# A nanobody against a Paenibacillaceae glyoxalase-family protein

The target was a glyoxalase/bleomycin resistance/extradiol dioxygenase family protein from Paenibacillaceae.

Target sequence: MRFRMELFVKDVRASARFYSEVLGFVSGEESDDYMSVRKGDASIGLGAIENLPDGHYLKPQSEQERKGGGVEIVLEVEAIEAYYRSIMELGYPVHGALARRPWGATDFRIVDPDGYYIRLTEKR

Starting nanobody, numbered sequentially along the chain: QLQLVESGGGLVQAGGSMRLSCAASGSISDYWMGWHRQAPGKQRELVAAILNGITVTDDSVKGRFTISRDNTKNTVYLQMNSLKVEDTAVYYCARLDLDTPFKYYWGQGTQVTVSS

Predicted structure:
């Protein structure tokens, strides 16, 4: 069994740029309908929300509806301080600043352009 | 070209409230819109940002400042409550475009001065 994730997004190209420019993923061929982004073992497919039929389970009922409720995407990365510094230099908003947590993890939190919640944590 | 025009700054006593507005000449939908501030001798720092229904707020102002927007007016707001002298800064409105390369659009800034 192999895991991969599919995210439904408003703007496939903008989302792919977030994953490539902010998080360092390598993106596939550019498309308005679907793009794949990969880094190491992480693989994410980005599909267009507008291509979902009305009433689809994953189609938001309004533009304000938060996506991915109850899901946190966890990315284990090496050299998390360098990751955090590069994102701060880009000026992309960080939802939770880099910190050592009481349970020993070092992590920070960021939200993608569609509201998908991501925690970057230091790989041991 | 996108233009961002801030208004609402001025002098306020500590403990007071103030609302900043940022009028955009183009769409603010689907972009991070934000308020940044720069105190004298300090680097510009993010205060709050909003993308559709998602908000990010710096810990130093959490619970006191609230960002909001009106897409029909292409306007972003910063409601500032329980103001402190350390909130004194020039406040800038910004739009972040995820283009190649990333592009920031900045307003001219509005001065907020909190007196004790």
């Amino acid at each position: 069994m192999r895991f991969r994730m599919e995210l439904f997004v408003k703007d496939v190209r903008a989302s792919a740029r977030f994953y490539s420019e902010v998080l360092g993923f390598v993106s596939g061929e550019e498309s308005d309908d679907y793009m794949s982004v990969r880094k190491g073992d992480a693989s994410i497919g980005l599909g267009a929300i507008e291509n979902l039929p009305d009433g689809h389970y994953l189609k938001p009922q309004s533009e304000q509806e938060r996506k991915g409720g109850g899901v946190e995407i966890v990315l284990e990365v090496e050299a998390i301080e360098a990751y955090y510094r590069s994102i701060m230099e880009l000026g992309y908003p960080v939802h939770g600043a880099l910190a050592r947590r009481p349970w020993g993890a070092t992590d920070f939190r960021i939200v993608d352009p569609d509201g998908y919640y991501i925690r970057l944590t230091e790989k041991r | 070209q996108l233009q961002l025009v801030e208004s609402g700054g001025g002098l306020v006593q500590a403990g007071g409230s103030m609302r900043l507005s940022c009028a955009a000449s183009g769409s603010i939908s689907d972009y991070w819109m934000g308020w940044h501030r720069q105190a004298p001798g300090k680097q510009r720092e993010l205060v709050a940002a909003i993308l559709n229904g998602i908000t990010v707020t710096d810990d130093s102002v959490k619970g006191r400042f609230t960002i909001s927007r009106d897409n029909t007016k292409n306007t972003v707001y910063l409601q500032m409550n329980s103001l402190k002298v350390e909130d004194t800064a020039v406040y800038y409105c910004a739009r972040l475009d995820l283009d190649t390369p990333f592009k920031y659009y900045w307003g001219q800034g509005t001065q907020v001065t909190v007196s004790s």

Every structure and change in binding described here was computed, and none was measured.

## The rim and the P113 patch

Round 1 combined D30W in the binder's CDR1 with T55H in CDR2 and was predicted to leave binding about the same. D30 had formed a salt bridge with the target's K10. Tryptophan lay against target K10, E63, K67 and D114 instead, perhaps making up in surface for the lost charge pair. Position 55 still only grazed target H95, and binder T100 gained a hydrogen bond to target R17. The starting design remained the running best.

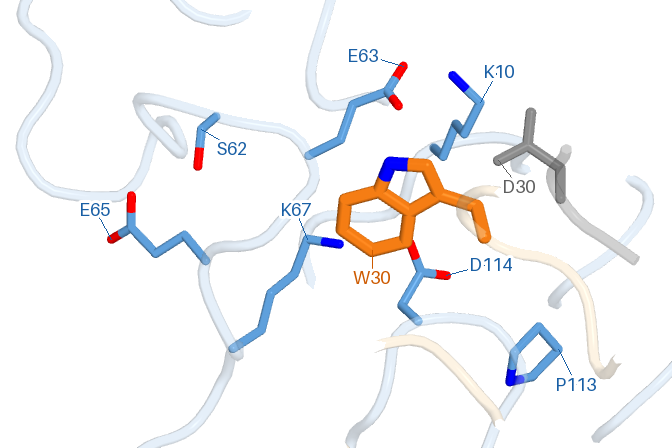
D30W beside target K10, E63, K67 and D114, with the old side chain gray, the new one orange and target residues blue. Only one of the repeated predictions is pictured each time, with dashes for its possible hydrogen bonds; only those that persist from model to model count as bonds in the text.

Round 2 brought L51I and V56T in CDR2 and L98F in CDR3, which were expected to hurt greatly. Both leucines had rested on the target's P113, with L98 also reaching target Y92, while V56 had met target H95. The variant could not be placed reliably on the target, so no new contacts explained the loss.

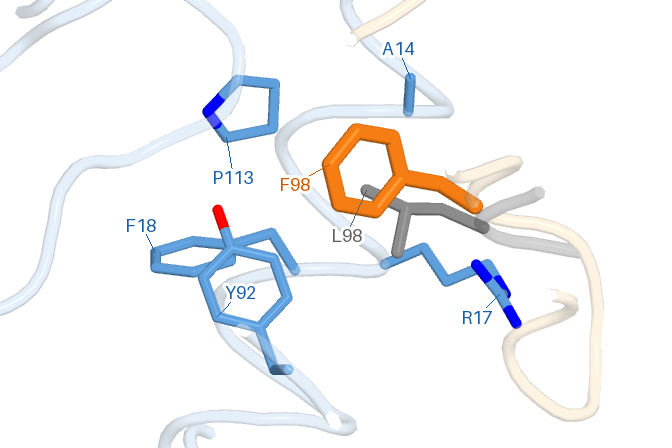
L98F among target A14, R17, F18, Y92 and P113.

In round 3, I54L, D99L and F102V made little predicted difference and were not kept. L54 held the target's V111 but lost G115, and L99 merely skimmed target R17 and E21. The small V102 gave up most of the phenylalanine's contact with target E21, V22 and L90, while binder T100 settled against E21. Gains and losses may have cancelled.

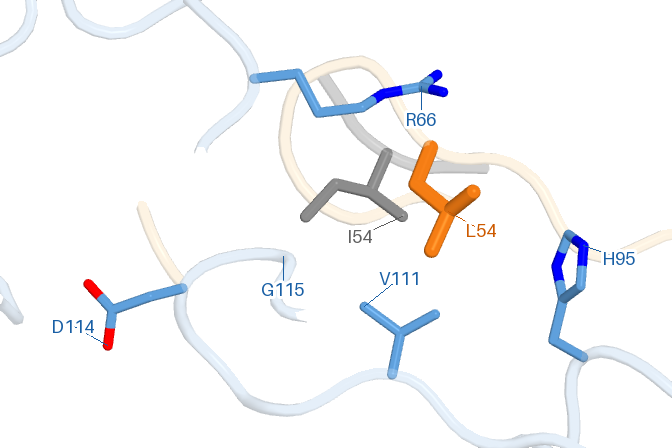
I54L near target R66, H95, V111 and G115.

## The K10 loop and the adjoining helix

Round 4 introduced D30N and D99S, and the pair was predicted to strengthen binding. N30 stayed against the target's K10 without the salt bridge, and S99, like the aspartate before it, only brushed target R17. These contacts did not explain the gain, though shedding negative charge near the acidic target residues D11 and E63 may have contributed. Both mutations entered the running best.

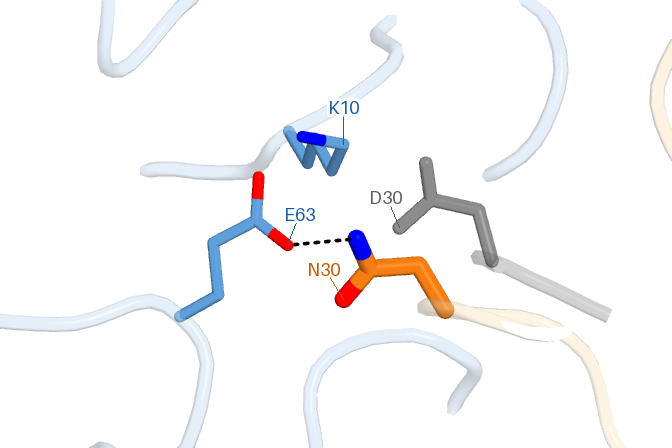
D30N beside target K10 and E63.

S29G and L98D, in round 5, were expected to hurt. S29 had hardly reached the target's E63, but L98 had nestled among target F18, Y92 and P113, with a backbone hydrogen bond to R17. No dependable bound arrangement emerged, and the mutations were dropped. Burying a carboxylate among those nonpolar rings was a plausible cost.

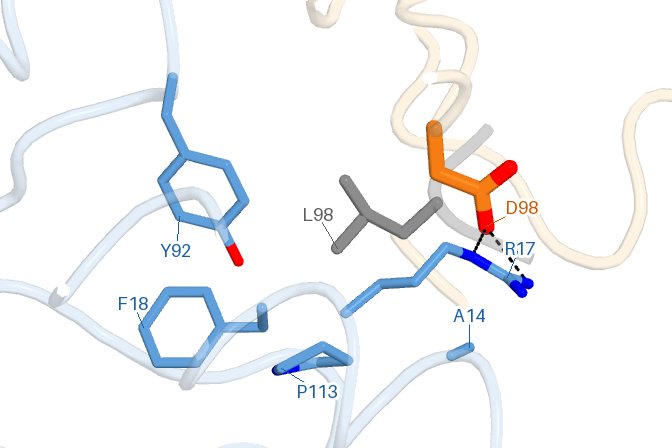
L98D among target R17, F18, Y92 and P113.

Round 6 tried L51T, G53D and T100W, which were predicted to weaken binding sharply. L51 had covered the target's P113, whereas G53 and T100 had only skirted target R66 and R17, respectively. The variant's position was uncertain. Threonine may have been too small and polar for the proline ring, but either accompanying mutation could also have been responsible.

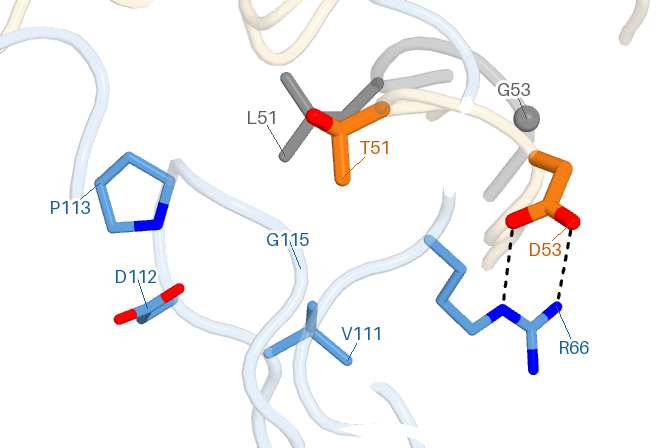
L51T and G53D near target R66, V111, P113 and G115.

Round 7 combined I28V, T100Y and P101G and was expected to help. Position 28 made no lasting target contact before or after. Y100 lightly touched the target's R13 and R17, and G101 came just within reach of R17 and E21. Binder S99 gained a hydrogen bond to target D11, while L98 exchanged target P113 for A14. Replacing a rigid proline with glycine may have let CDR3 settle along the helix, although that mutation was never isolated. All three joined the running best.

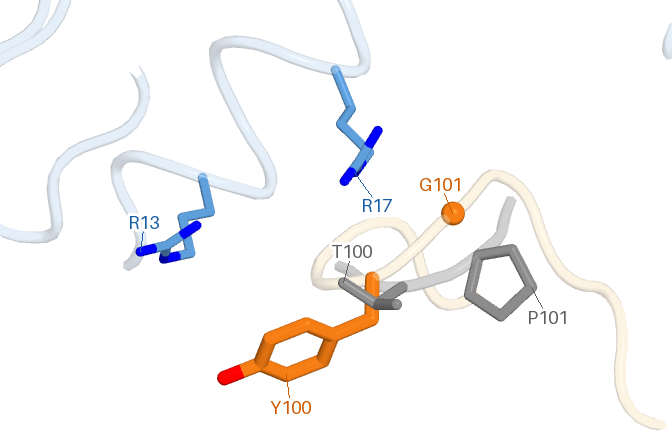
T100Y and P101G beside target R13 and R17.

## The nonpolar surface around Y92

In round 8, I54H and F102L were predicted to weaken binding. H54 kept the target's V111, reached R66 and hydrogen-bonded to the backbone of G115. F102 had lain against target V22, L90 and Y92, with a backbone hydrogen bond to E21, but leucine only grazed them. That loss may have outweighed the new bond, yet valine had been tolerated here in round 3, so the histidine could not be cleared.

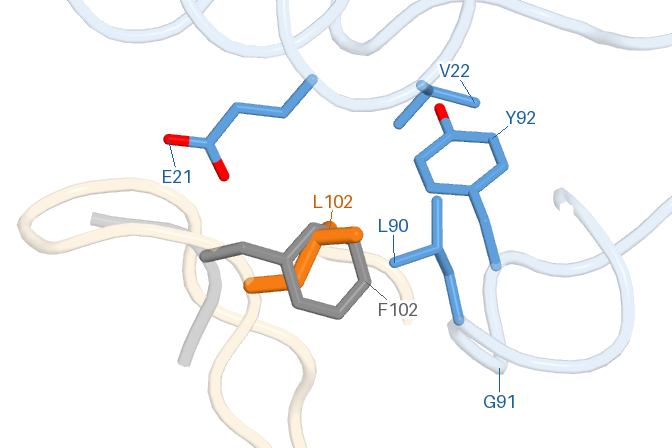
F102L among target E21, V22, L90 and Y92.

Round 9 paired L98T with Y104F and was expected to hurt badly. L98 had fitted against the target's A14 and F18, whereas the shorter threonine made only glancing contact with target A14, R17 and P113. F104 stayed on target G91 but lacked the hydroxyl that had hydrogen-bonded to its backbone. This round alone could not separate the two losses.

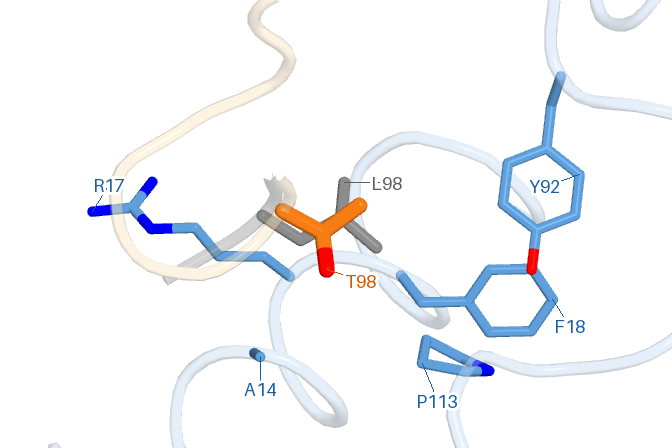
L98T near target A14, R17, F18 and P113.

G53A, L98D and Y104F followed in round 10 and were predicted to weaken binding greatly. They added a methyl group near the target's R66, put a charge where leucine had met target A14 and F18, and again removed the hydroxyl beside target G91. No trustworthy complex resulted, but the outcome fitted a need for nonpolar contact at binder position 98.

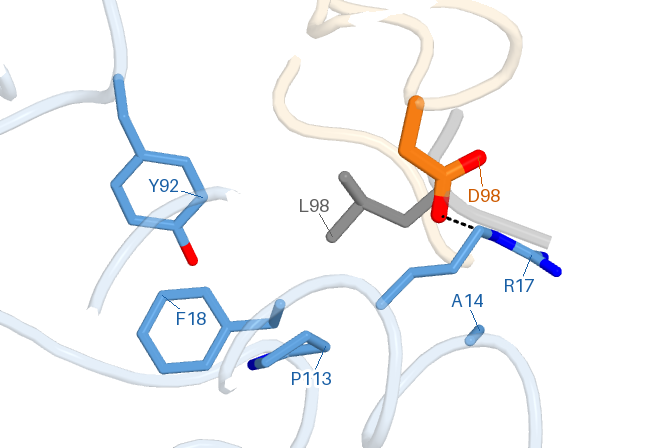
L98D beside target A14, R17, F18 and Y92.

Round 11 changed CDR1 with S29Y and W32S, a pair expected to hurt severely. W32 had hydrogen-bonded to the target's Y92 and spread across Y92, P93 and V111, while S29 had sat at the margin near target E63. The variant found no clear placement. Serine could hardly cover the same surface as an indole ring, making W32S the likelier cause.

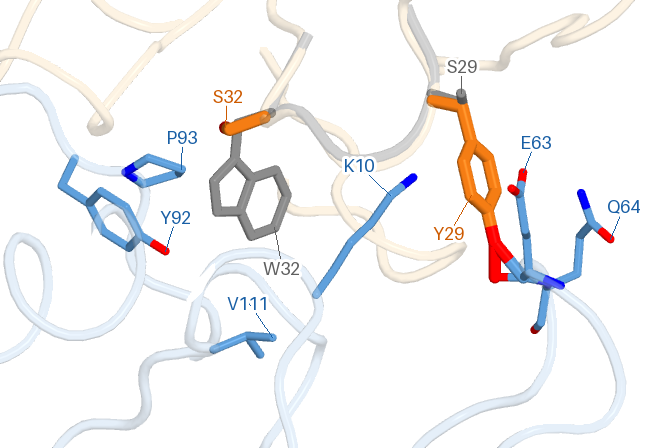
W32S and S29Y with target E63, Y92, P93 and V111.

## The polar edges near D11, R13 and H95

Round 12 made N30M, T55L and S99Y, which were predicted to weaken binding. Methionine still touched the target's E63 but lost the asparagine's hydrogen bond to it and its contact with target K10. Y99 lay against target D11 and A14 without the serine's hydrogen bond to D11, and L55 stayed peripheral to target H95. Binder N52 gained a hydrogen bond to the backbone of target Q64, apparently too little to compensate.

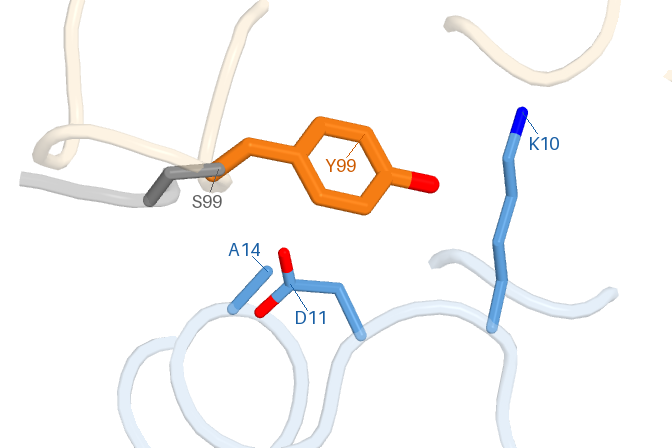
S99Y beside target K10, D11 and A14.

T55I and Y100R were expected to hurt in round 13. Position 55 again only brushed the target's H95, and R100 kept a faint contact with target R17 while losing the tyrosine's light touch on R13. Such small changes explained little, although a positive charge beside these target arginines may have been repelled.

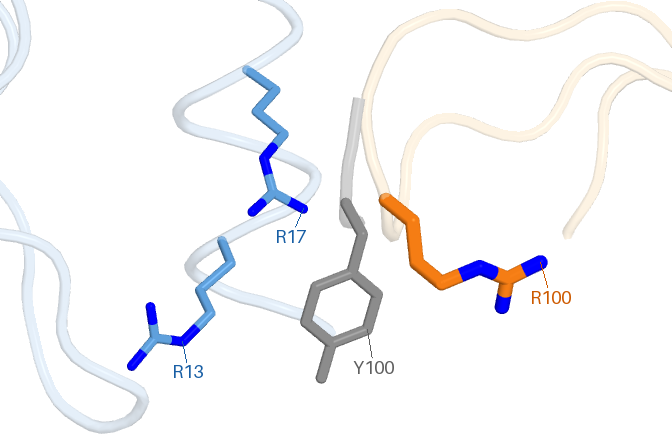
Y100R beside target R13 and R17.

## The loop from G91 to H95

In round 14, G53V and L96Y were predicted to weaken binding by a wide margin. L96, in CDR3, had sat against the target's Y92, and G53 had been just within reach of target R66. The bound arrangement was unresolved. Tyrosine may have crowded the centre of the interface, or valine may have strained a CDR2 turn suited to glycine.

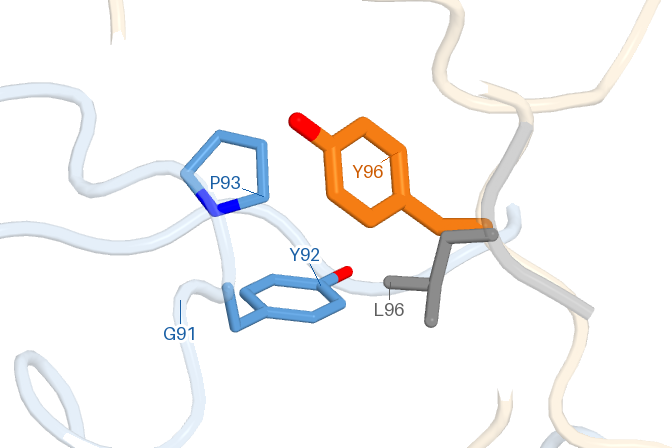
L96Y near target G91, Y92 and P93.

Round 15 joined V56A to Y104F, and the combination was expected to help. V56 had pressed against the target's V94 and H95, whereas alanine only skimmed P93 and V94. F104 remained on target G91 without the hydrogen bond. Elsewhere, binder L98 gained contact with target R17, and I54 lost target G115. The contacts offered no clear reason for the gain, but both mutations passed into the running best. Since Y104F was acceptable here, its partners became the likelier causes in rounds 9 and 10.

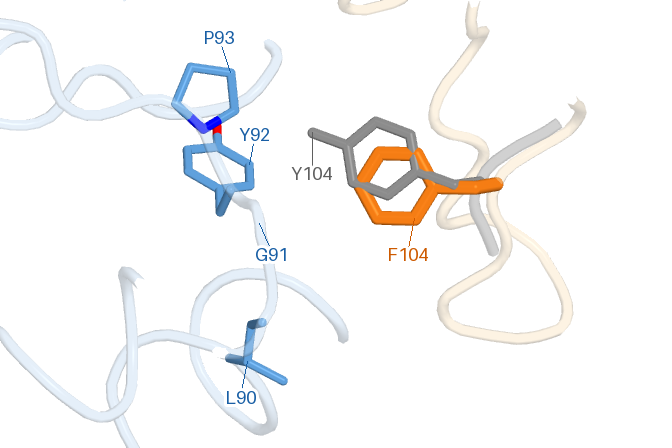
Y104F beside target L90, G91, Y92 and P93.

Round 16 tested L96A and S99N, which were predicted to weaken binding steeply. Alanine removed most of the side chain that had met the target's Y92, and asparagine enlarged the one that had hydrogen-bonded to target D11. The variant had no reliable placement. Taken with round 14, this suggested that binder position 96 needed a leucine-sized residue, though neither round changed it alone.

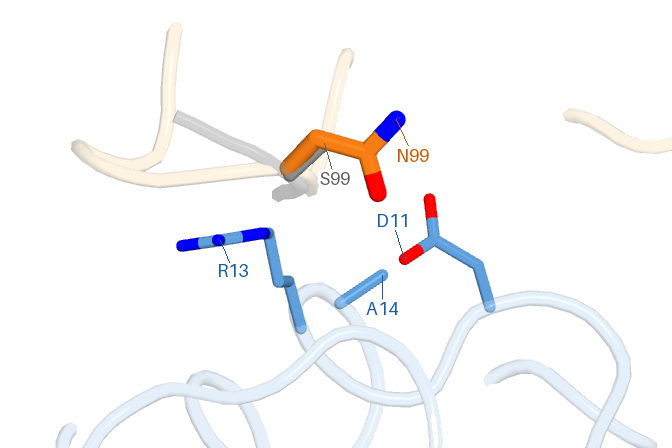
S99N near target D11, R13 and A14, with the variant laid onto the earlier design's pose.

## The helix face from A14 to V22

L51M, L98K and F104S, in round 17, were expected to hurt greatly. L51 had contacted the target's P113, L98 its A14 and R17, and F104 its G91. No credible complex remained to show new contacts. Lysine beside target R17 was probably unfavorable, and serine offered little in place of the ring on G91.

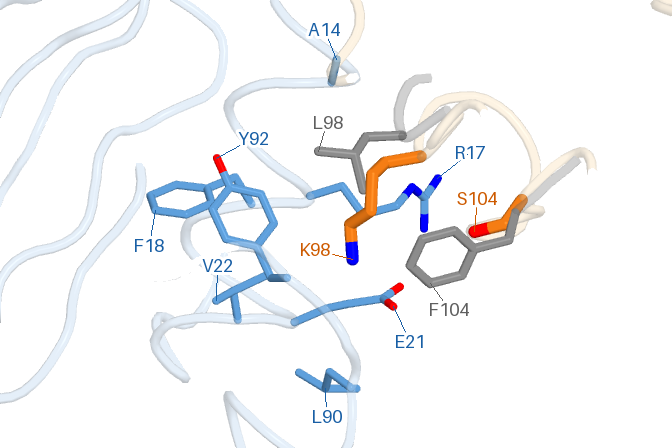
L98K and F104S near target A14, R17, F18 and L90, superimposed on the earlier design's pose.

Round 18 combined A49V, N52R and F102D and was predicted to weaken binding severely. A49 had sat on the target's P93, N52 had grazed its E63, and F102 had covered its E21, V22 and L90. How the variant would sit was unclear. Aspartate may have been repelled by target E21 and poorly matched to the nonpolar residues beside it, while valine may have crowded P93.

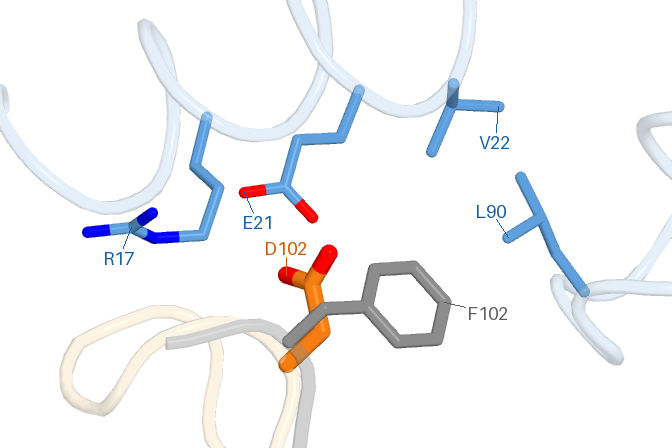
F102D near target R17, E21, V22 and L90, overlaid on the earlier design's pose.

In round 19, N30G, L98F and F102P were expected to hurt. F98 spread widely over the target's A14, R17, F18, V22, Y92 and P113. However, G30 lost target K10 and E63, P102 retained only target E21, and binder S99 lost its hydrogen bond to target D11. The broader contact at position 98 and new hydrogen bonds from binder S29 and W32 apparently did not repay those losses, and the running best stood.

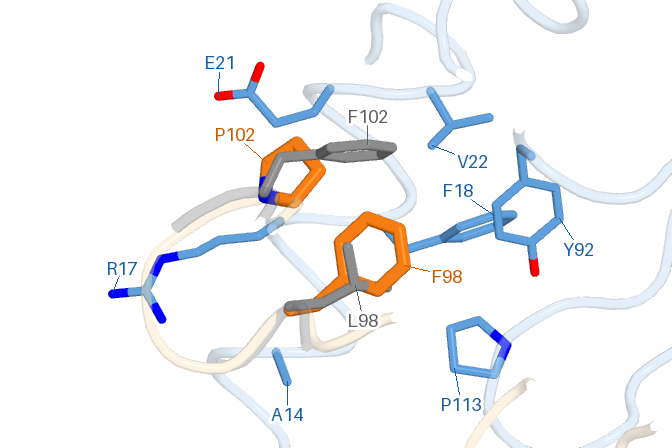
L98F and F102P with target A14, R17, F18, E21, V22 and Y92.

## The interface as a whole

The best design overall came from round 15 and carried I28V, D30N, V56A, D99S, T100Y, P101G and Y104F. It was predicted to bind far more strongly than the starting nanobody, with a confidently modelled interface.

Final sequence: QLQLVESGGGLVQAGGSMRLSCAASGSVSNYWMGWHRQAPGKQRELVAAILNGITATDDSVKGRFTISRDNTKNTVYLQMNSLKVEDTAVYYCARLDLSYGFKFYWGQGTQVTVSS

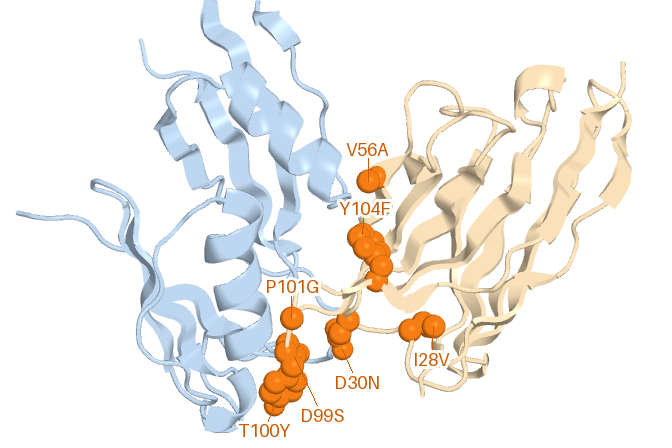
The final complex, with the target pale blue, the binder pale orange and side chains that differ from the start as orange spheres.

The predictions favored a binder that kept its nonpolar core: W32 and L96 on the target's Y92, L46 and A49 on its P93, L51 and I54 on its P113 and V111, and L98 and F102 along its helix. Every variant that altered binder W32, L51, G53, L96 or L98 was predicted to bind more weakly, though always with other mutations present. Position 102 tolerated valine in one combination, and the ring at 104 did not need its hydroxyl.

At the rim, the predictions favored neutral hydrogen-bonding side chains, with N30 facing the target's E63 and S99 its D11. These came with tyrosine at 100 against target R13, glycine at 101 and a small residue at 56, each supported only as part of a group. The predictions argued against charges at binder positions 98 and 102, arginine at 100, and large changes of size in the core. Extra contact alone was no assurance of stronger predicted binding.